# Substitutions in a nanobody against an ASCH domain-containing protein

Our target is an ASCH domain-containing protein from Exiguobacterium: MLHNMGLYEEPFHSIQTGKKVIEIRLNDQKRQAIKVDDLIEFKNLSNGEQLTVRVTKRETFKDFQSLYEKISLEAIDCIGWSMPELLKSTYAIYLKEAEQQFGALALTIEIIE

Our starting nanobody, numbered sequentially along its chain: DVQLVESGGGLVQAGGSLRLSCAASGFTFSHYSMYWGRQAPGKGREWVSGISRYGDSAAYASSVKGRFTISRDNAKNTLYLQMNNLKPEDTALYYCARLESFLGYDDRPPLYHWGQGTQVTVSS

In silico complex, binder last:
Amino acid sequence: MLHNMGLYEEPFHSIQTGKKVIEIRLNDQKRQAIKVDDLIEFKNLSNGEQLTVRVTKRETFKDFQSLYEKISLEAIDCIGWSMPELLKSTYAIYLKEAEQQFGALALTIEIIE
Amino acid sequence: DVQLVESGGGLVQAGGSLRLSCAASGFTFSHYSMYWGRQAPGKGREWVSGISRYGDSAAYASSVKGRFTISRDNAKNTLYLQMNNLKPEDTALYYCARLESFLGYDDRPPLYHWGQGTQVTVSS
């Protein structure tokens, strides 16, 4: 199945160059439909460029802190980031109430040629 | 207490050059991509240029490509925009910006922390 999702310029570039191999989202209804082996077409929201990946692993977490404690920060291009910094950046986008309702999602991805 | 303070604007003749600076504080500058935007009177903000946190990749709006160069000095916590061959249509308030999050989010527009801006006026 093919899913369409947007990315800001920085995470798009990190995936494109291979520095980011795990995508992090709220596990909302749209993301709950994503299964292992599905395709995601990312759109760079700044310039419209597109990139297709295959989901190789799907992991759910009760909250984003638990997610960041489990996954490699290198895999999300965040070497040297502290937990407070990661969470501040995360909650700039997602409400804590939404996190409580849906939980956090880590998708391991690989670029398709 | 993220702070972004732009400087280097002014009045310049068409064909001239200016270099804008943005002093950043209150966050780890080297962890974030940085951006320039601009707003002409009566218009919305326009994305102008962006540079990766590493300084190794840059992108430009088509209207400024080849004339503007974005750069950064992570040791000085400073972002730059070199503007050459300026045109009257480049007249705008220029803003330095940082994205509020490293995460992707397709359900709403990106959230930026913006500076106060520096005025660039290009006379014909």

Every structure and every effect on binding here is a computed prediction, and none is measured.

## G104S

We begin in the binder's CDR3, where G104 only grazes the target around L7, Y8 and Y94. With serine there, predicted affinity rises, and this becomes the best design so far.

S104 rests against target L7 and Y8 and hydrogen-bonds to the Y8 backbone, while its own backbone bonds to Y94. A small polar side chain probably fills spare room and steadies the loop.

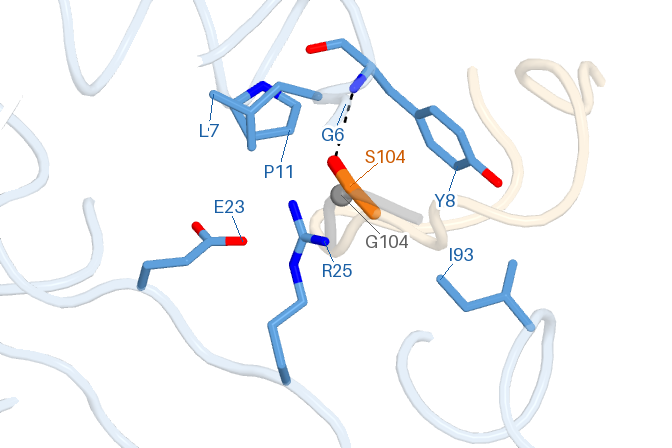
G104S, with the old residue in gray, the new in orange, and target residues including L7, Y8 and P11 in blue. Here and below, any dashes link polar atoms that lie close in one sampled model; the description keeps to bonds found in a majority of the models.

## S33A and D106P

Binder S33, in CDR1, touches target E10. Binder D106, in CDR3, forms salt bridges with target R25, K30 and R31 and bonds to the G6 backbone. Changing them to alanine and proline gives a poorer predicted binder.

A33 still meets E10, but P106 hardly reaches the basic cluster. The lost charge is the likelier cause, although we cannot separate the substitutions.

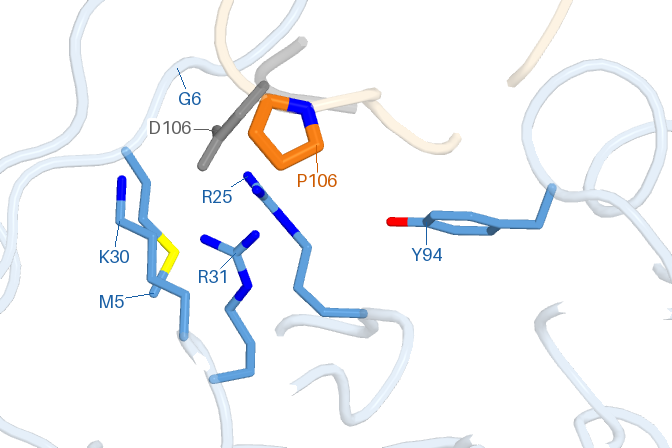
D106P, with target G6, R25, K30 and R31.

## R53K and Y105S

In CDR2, binder R53 pairs with target E10 and D77, while Y105 in CDR3 leans on target I93 and Y94. Lysine and serine together are predicted to strengthen binding, so both join S104 in the best design so far.

K53 keeps the salt bridge and hydrogen bond to D77 but loses E10, and S105 touches only Y94. These losses don't explain the gain, and neither substitution can take sole credit.

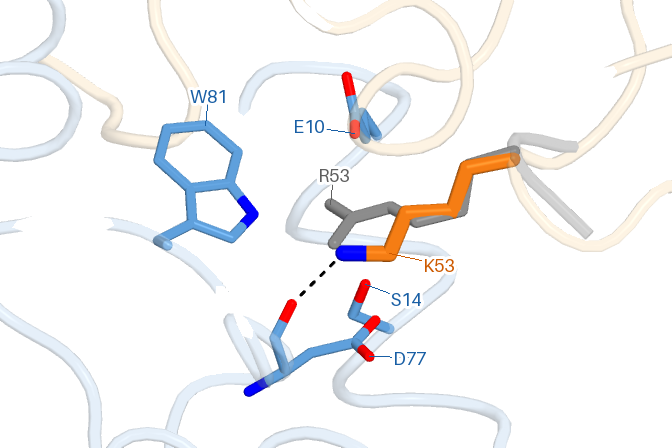
R53K, with target E10, S14, D77 and W81.

## S33R

Binder S33 lies against target E10 and bonds to it through its own backbone. What does arginine do here? Predicted affinity stays about level, and we keep serine.

R33 forms salt bridges with target E9 and E10, but binder L99 loses E10 and binder S57 loses its bond to target H13. Gains and losses may cancel.

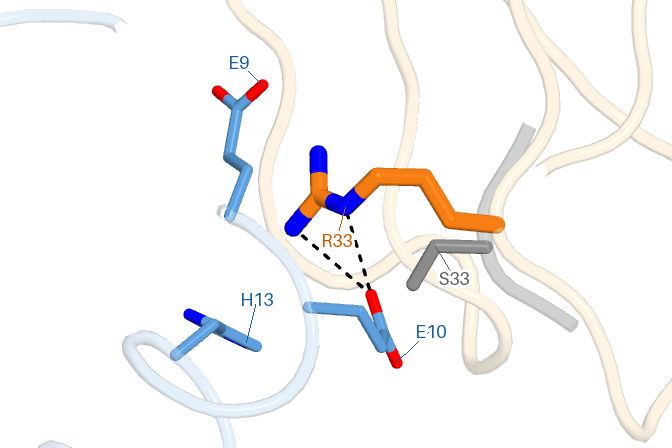
S33R, with target E9, E10 and H13.

## S105D

Next, aspartate replaces binder S105, which touches target Y94. By the model, this mutant is about as likely to bind as the best design so far, so serine stays. D105 touches the same tyrosine, and its charge apparently adds little.

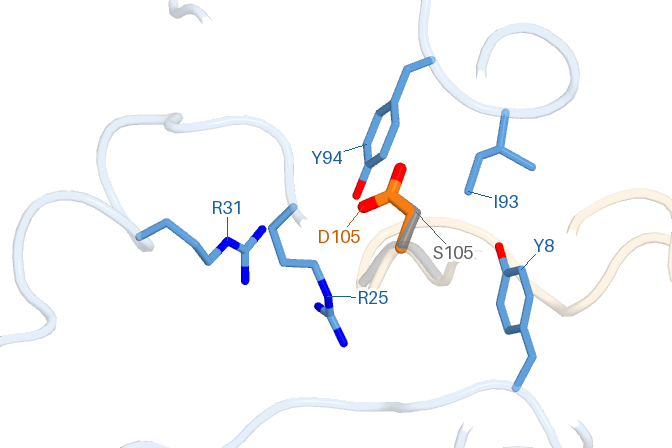
S105D, with target R25, R31 and Y94.

## P110V

Binder P110, in CDR3, sits against target Y8 and L45. Valine leaves predicted binding essentially unchanged and is not kept. V110 covers the same residues, suggesting that either compact nonpolar side chain suits this patch.

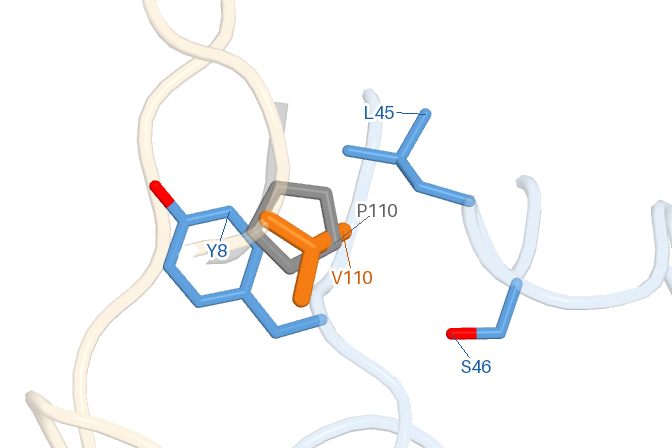
P110V, with target Y8, L45 and S46.

## L99S and S105D

Here binder L99, which contacts target E10, becomes serine, and S105, beside target Y94, becomes aspartate. Predicted affinity falls.

S99 has no stable target contact, while D105 now adds a salt bridge to target R31 and a hydrogen bond to Y94. Since S105D alone is neutral, we suspect the missing leucine.

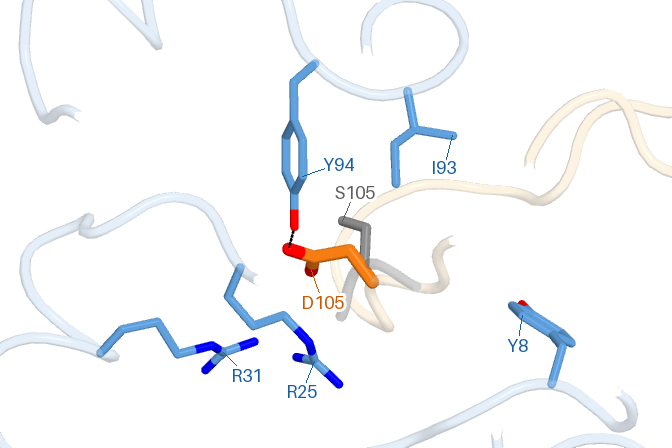
S105D in the mutant with L99S, with target R25, R31 and Y94.

## Y54F and D106Y

Binder Y54, in CDR2, lies against target K19 and D77 and hydrogen-bonds to D77. D106 holds the target's basic cluster. Substituting phenylalanine and tyrosine, respectively, is predicted to weaken binding greatly.

Without the hydroxyl, F54 makes no lasting contact, and Y106 merely brushes target G6 and R25. Binder S104 also loses target Y8. Removing polar anchors from both loops probably does the damage, in unknown shares.

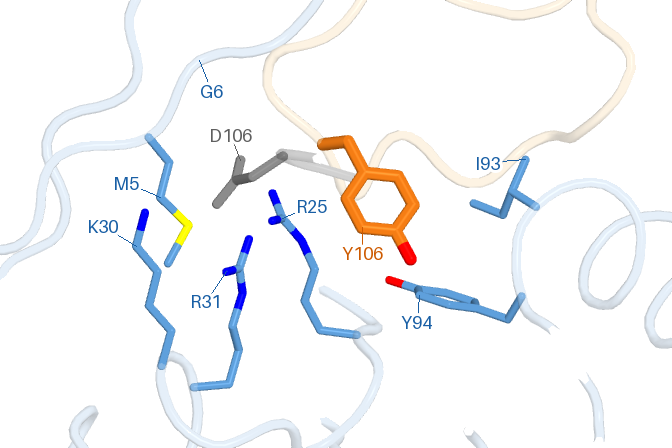
D106Y, with target G6, R25, K30 and R31.

## L103M and R108Y

Binder L103 nestles among target I24, T90 and Y94. Further along CDR3, R108 touches target I93 and hydrogen-bonds with Y8 and A92. With methionine and tyrosine in their places, predicted affinity hardly moves, and neither is carried forward.

M103 additionally reaches target F64, while Y108 keeps only its backbone bond to Y8. The changes may offset each other, or both may matter little.

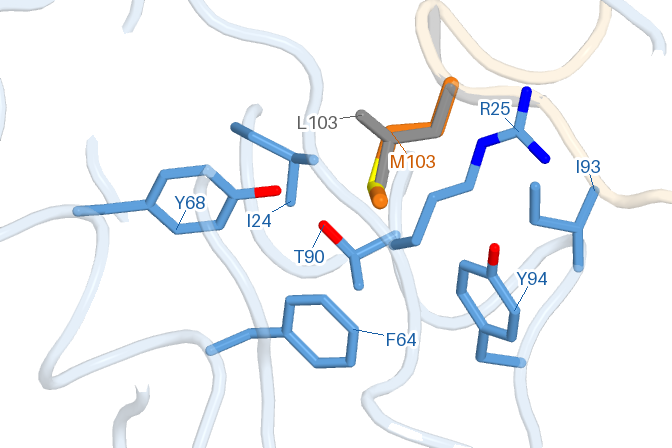
L103M, with target I24, F64, T90 and Y94.

## P109I

Binder P109 only skims target Y8. The isoleucine mutant is a comparable predicted binder, so proline remains. I109 is just as marginal a contact, presumably because this position lies at the edge of the interface.

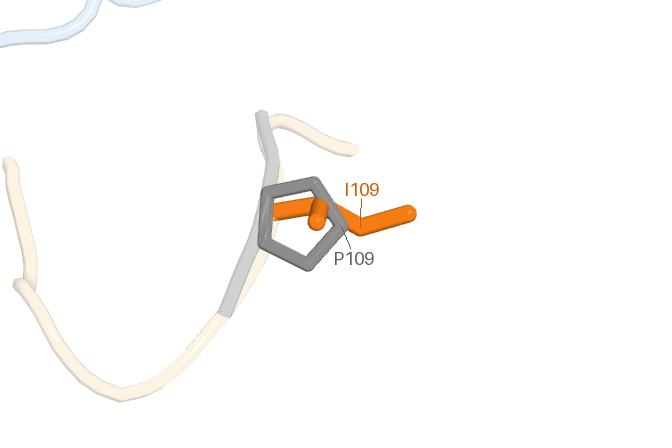
P109I, with no target residue close enough to be drawn.

## S33R and D106T

Now arginine replaces binder S33, beside target E10, and threonine replaces D106, the partner of target R25, K30 and R31. Predicted affinity falls sharply.

R33 bridges to target E9 and E10, but T106 manages only a hydrogen bond to R31. S33R alone is neutral on this same design, which points to the loss of aspartate's negative charge.

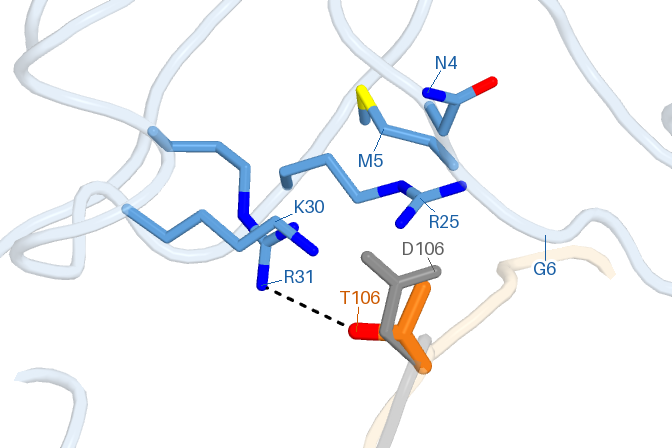
D106T, with target R25, K30 and R31.

## L103I

Suppose binder L103, against target I24, T90 and Y94, becomes isoleucine. The model sees little difference in binding, and leucine stays. I103 keeps those neighbors and adds target I93, so this site seems to accept several hydrophobic shapes.

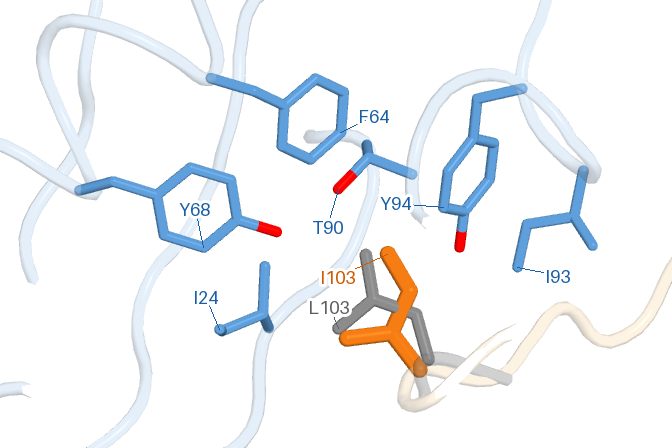
L103I, with target I24, T90, I93 and Y94.

## S57N

Binder S57, in CDR2, hydrogen-bonds to target H13. Asparagine neither raises nor lowers predicted affinity appreciably, and we leave it behind. N57 touches H13 without that bond, which suggests the bond is dispensable.

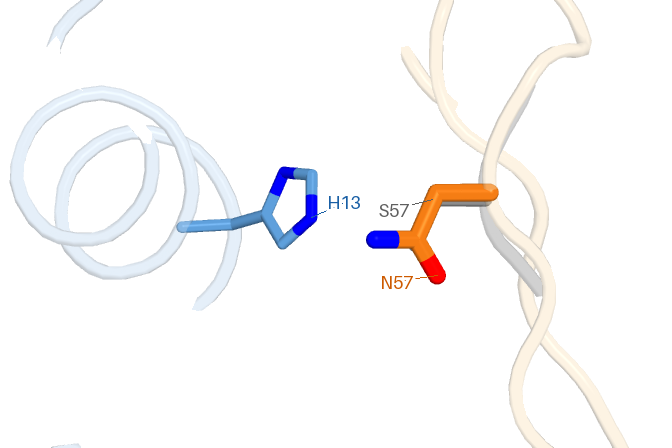
S57N, with target H13.

## F102Q and S105W

Binder F102 is surrounded by target Y68, C78, W81, L86 and S89, and S105 touches target Y94. With glutamine and tryptophan there, the mutant is far less likely to bind, by the model.

Q102 keeps the backbone bond to S89 but otherwise meets only target E10 and W81. W105 spreads over target R25, I93 and Y94, while binder L103 loses I24 and Y94. A polar amide probably fills the largely hydrophobic pocket poorly, though tryptophan's bulk may also disturb the loop.

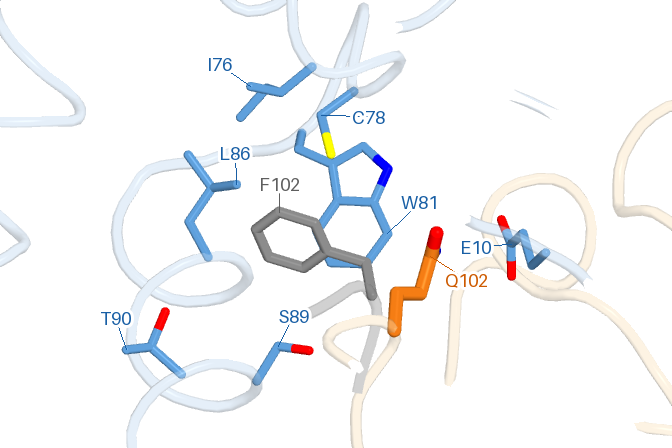
F102Q, with target E10, C78, W81, L86 and S89.

## S104E

We return to binder S104, tucked against target L7 and Y8 and hydrogen-bonded to Y8 and Y94. Glutamate here is predicted to weaken binding.

E104 preserves those contacts, but binder Y35 loses target E9, L99 loses target E10, and S101 loses a bond to target S89. Accommodating a longer, charged side chain may shift the rest of the interface.

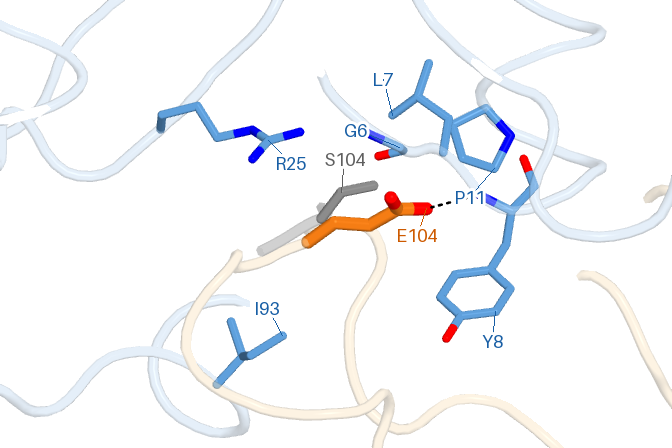
S104E, with target L7, Y8 and R25.

## S104W

What about tryptophan for that same serine beside target L7 and Y8? The result is a poorer predicted binder.

W104 additionally reaches target L45 but lacks the bond to the Y8 backbone, and binder D106 loses its bond to target G6. Binder Y35 and L99 again lose contacts. The ring is probably too large to fit without moving its neighbors.

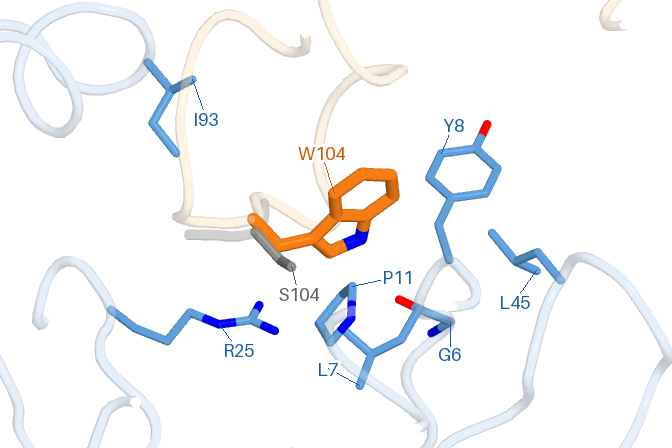
S104W, with target L7, Y8 and L45.

## S104G

This mutant restores glycine in place of binder S104, which contacts target L7, Y8 and Y94. Predicted affinity drops steeply, so serine stays.

G104 makes only glancing contact, binder S105 leaves Y94, and binder R108 loses its backbone bond to Y8. We can infer that serine helps position the surrounding loop.

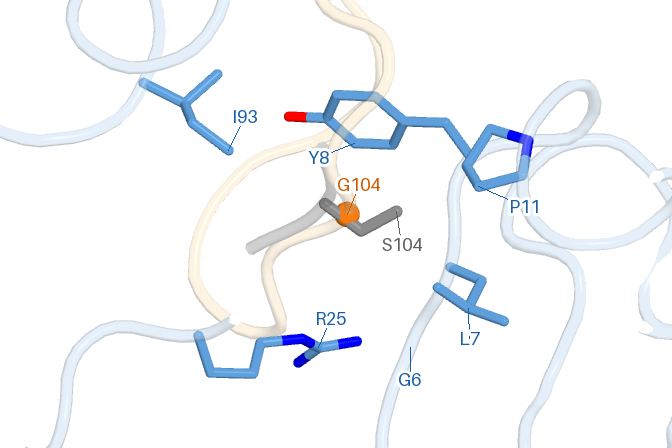
S104G, with target G6, L7, Y8 and R25.

## E100V

Binder E100, in CDR3, scarcely meets target S89 and A92. Valine makes a better predicted binder, and this mutant becomes the best design so far.

V100 settles against A92, and binder H31 gains a hydrogen bond to target W81. That bond also appears in neutral mutants, so the likelier reason is a nonpolar side chain meeting alanine where glutamate has no charged partner.

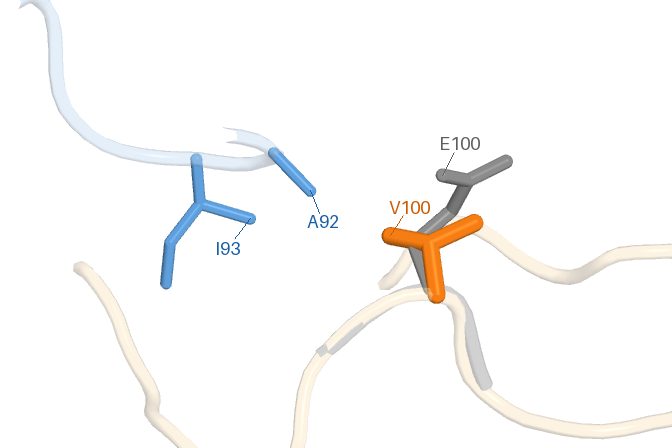
E100V, with target A92 and I93.

## S33R alongside V100

With V100 in place, arginine again replaces binder S33, which touches and hydrogen-bonds to target E10. This mutant is a far poorer predicted binder.

R33 contacts target E9, E10 and H13, with a salt bridge to E9. Meanwhile binder W47 and Y112 lose their bonds to E9, and Y54 no longer rests against target D77. Arginine may be displacing E9's existing partners. Given its earlier neutral result, its cost seems to depend on the surrounding design.

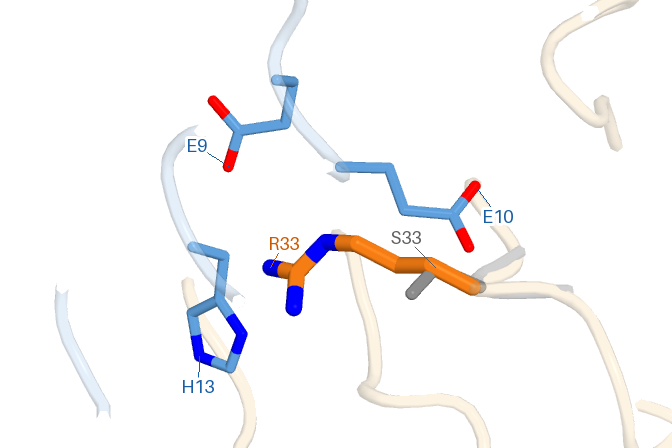
S33R in the V100 design, with target E9, E10 and H13.

## G104S, R53K, Y105S and E100V together

The best design overall carries these substitutions and is a far better predicted binder than the start, with a confidently modelled interface.

Its sequence is: DVQLVESGGGLVQAGGSLRLSCAASGFTFSHYSMYWGRQAPGKGREWVSGISKYGDSAAYASSVKGRFTISRDNAKNTLYLQMNNLKPEDTALYYCARLVSFLSSDDRPPLYHWGQGTQVTVSS

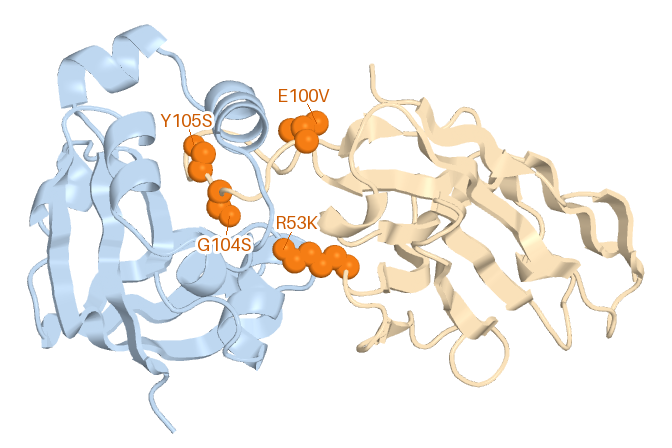
The whole final complex, with the target pale blue, the binder pale orange, and side chains that differ from the start as orange spheres.

So what does this target want? The predictions favor an interface carried mainly by CDR3. At binder position 104 they favor a small hydrogen-bonding serine against target L7 and Y8, and at 100 a nonpolar valine against target A92. Position 103 accepts leucine or isoleucine near target I24 and Y94.

They also appear to favor an aromatic F102 beside target W81, an acidic D106 facing target R25, K30 and R31, and a leucine at 99, although that evidence comes from paired substitutions. The same caution applies to K53 and Y54, which engage target D77, and to a small residue at 105. Binder positions 57, 109 and 110 tolerate the substitutions tried.

The predictions argue against glycine, glutamate or tryptophan at 104, and probably against removing the charge at 106 or the ring at 102. Finally, they favor leaving position 33 small: arginine there makes new salt bridges but costs contacts elsewhere, and never raises predicted affinity.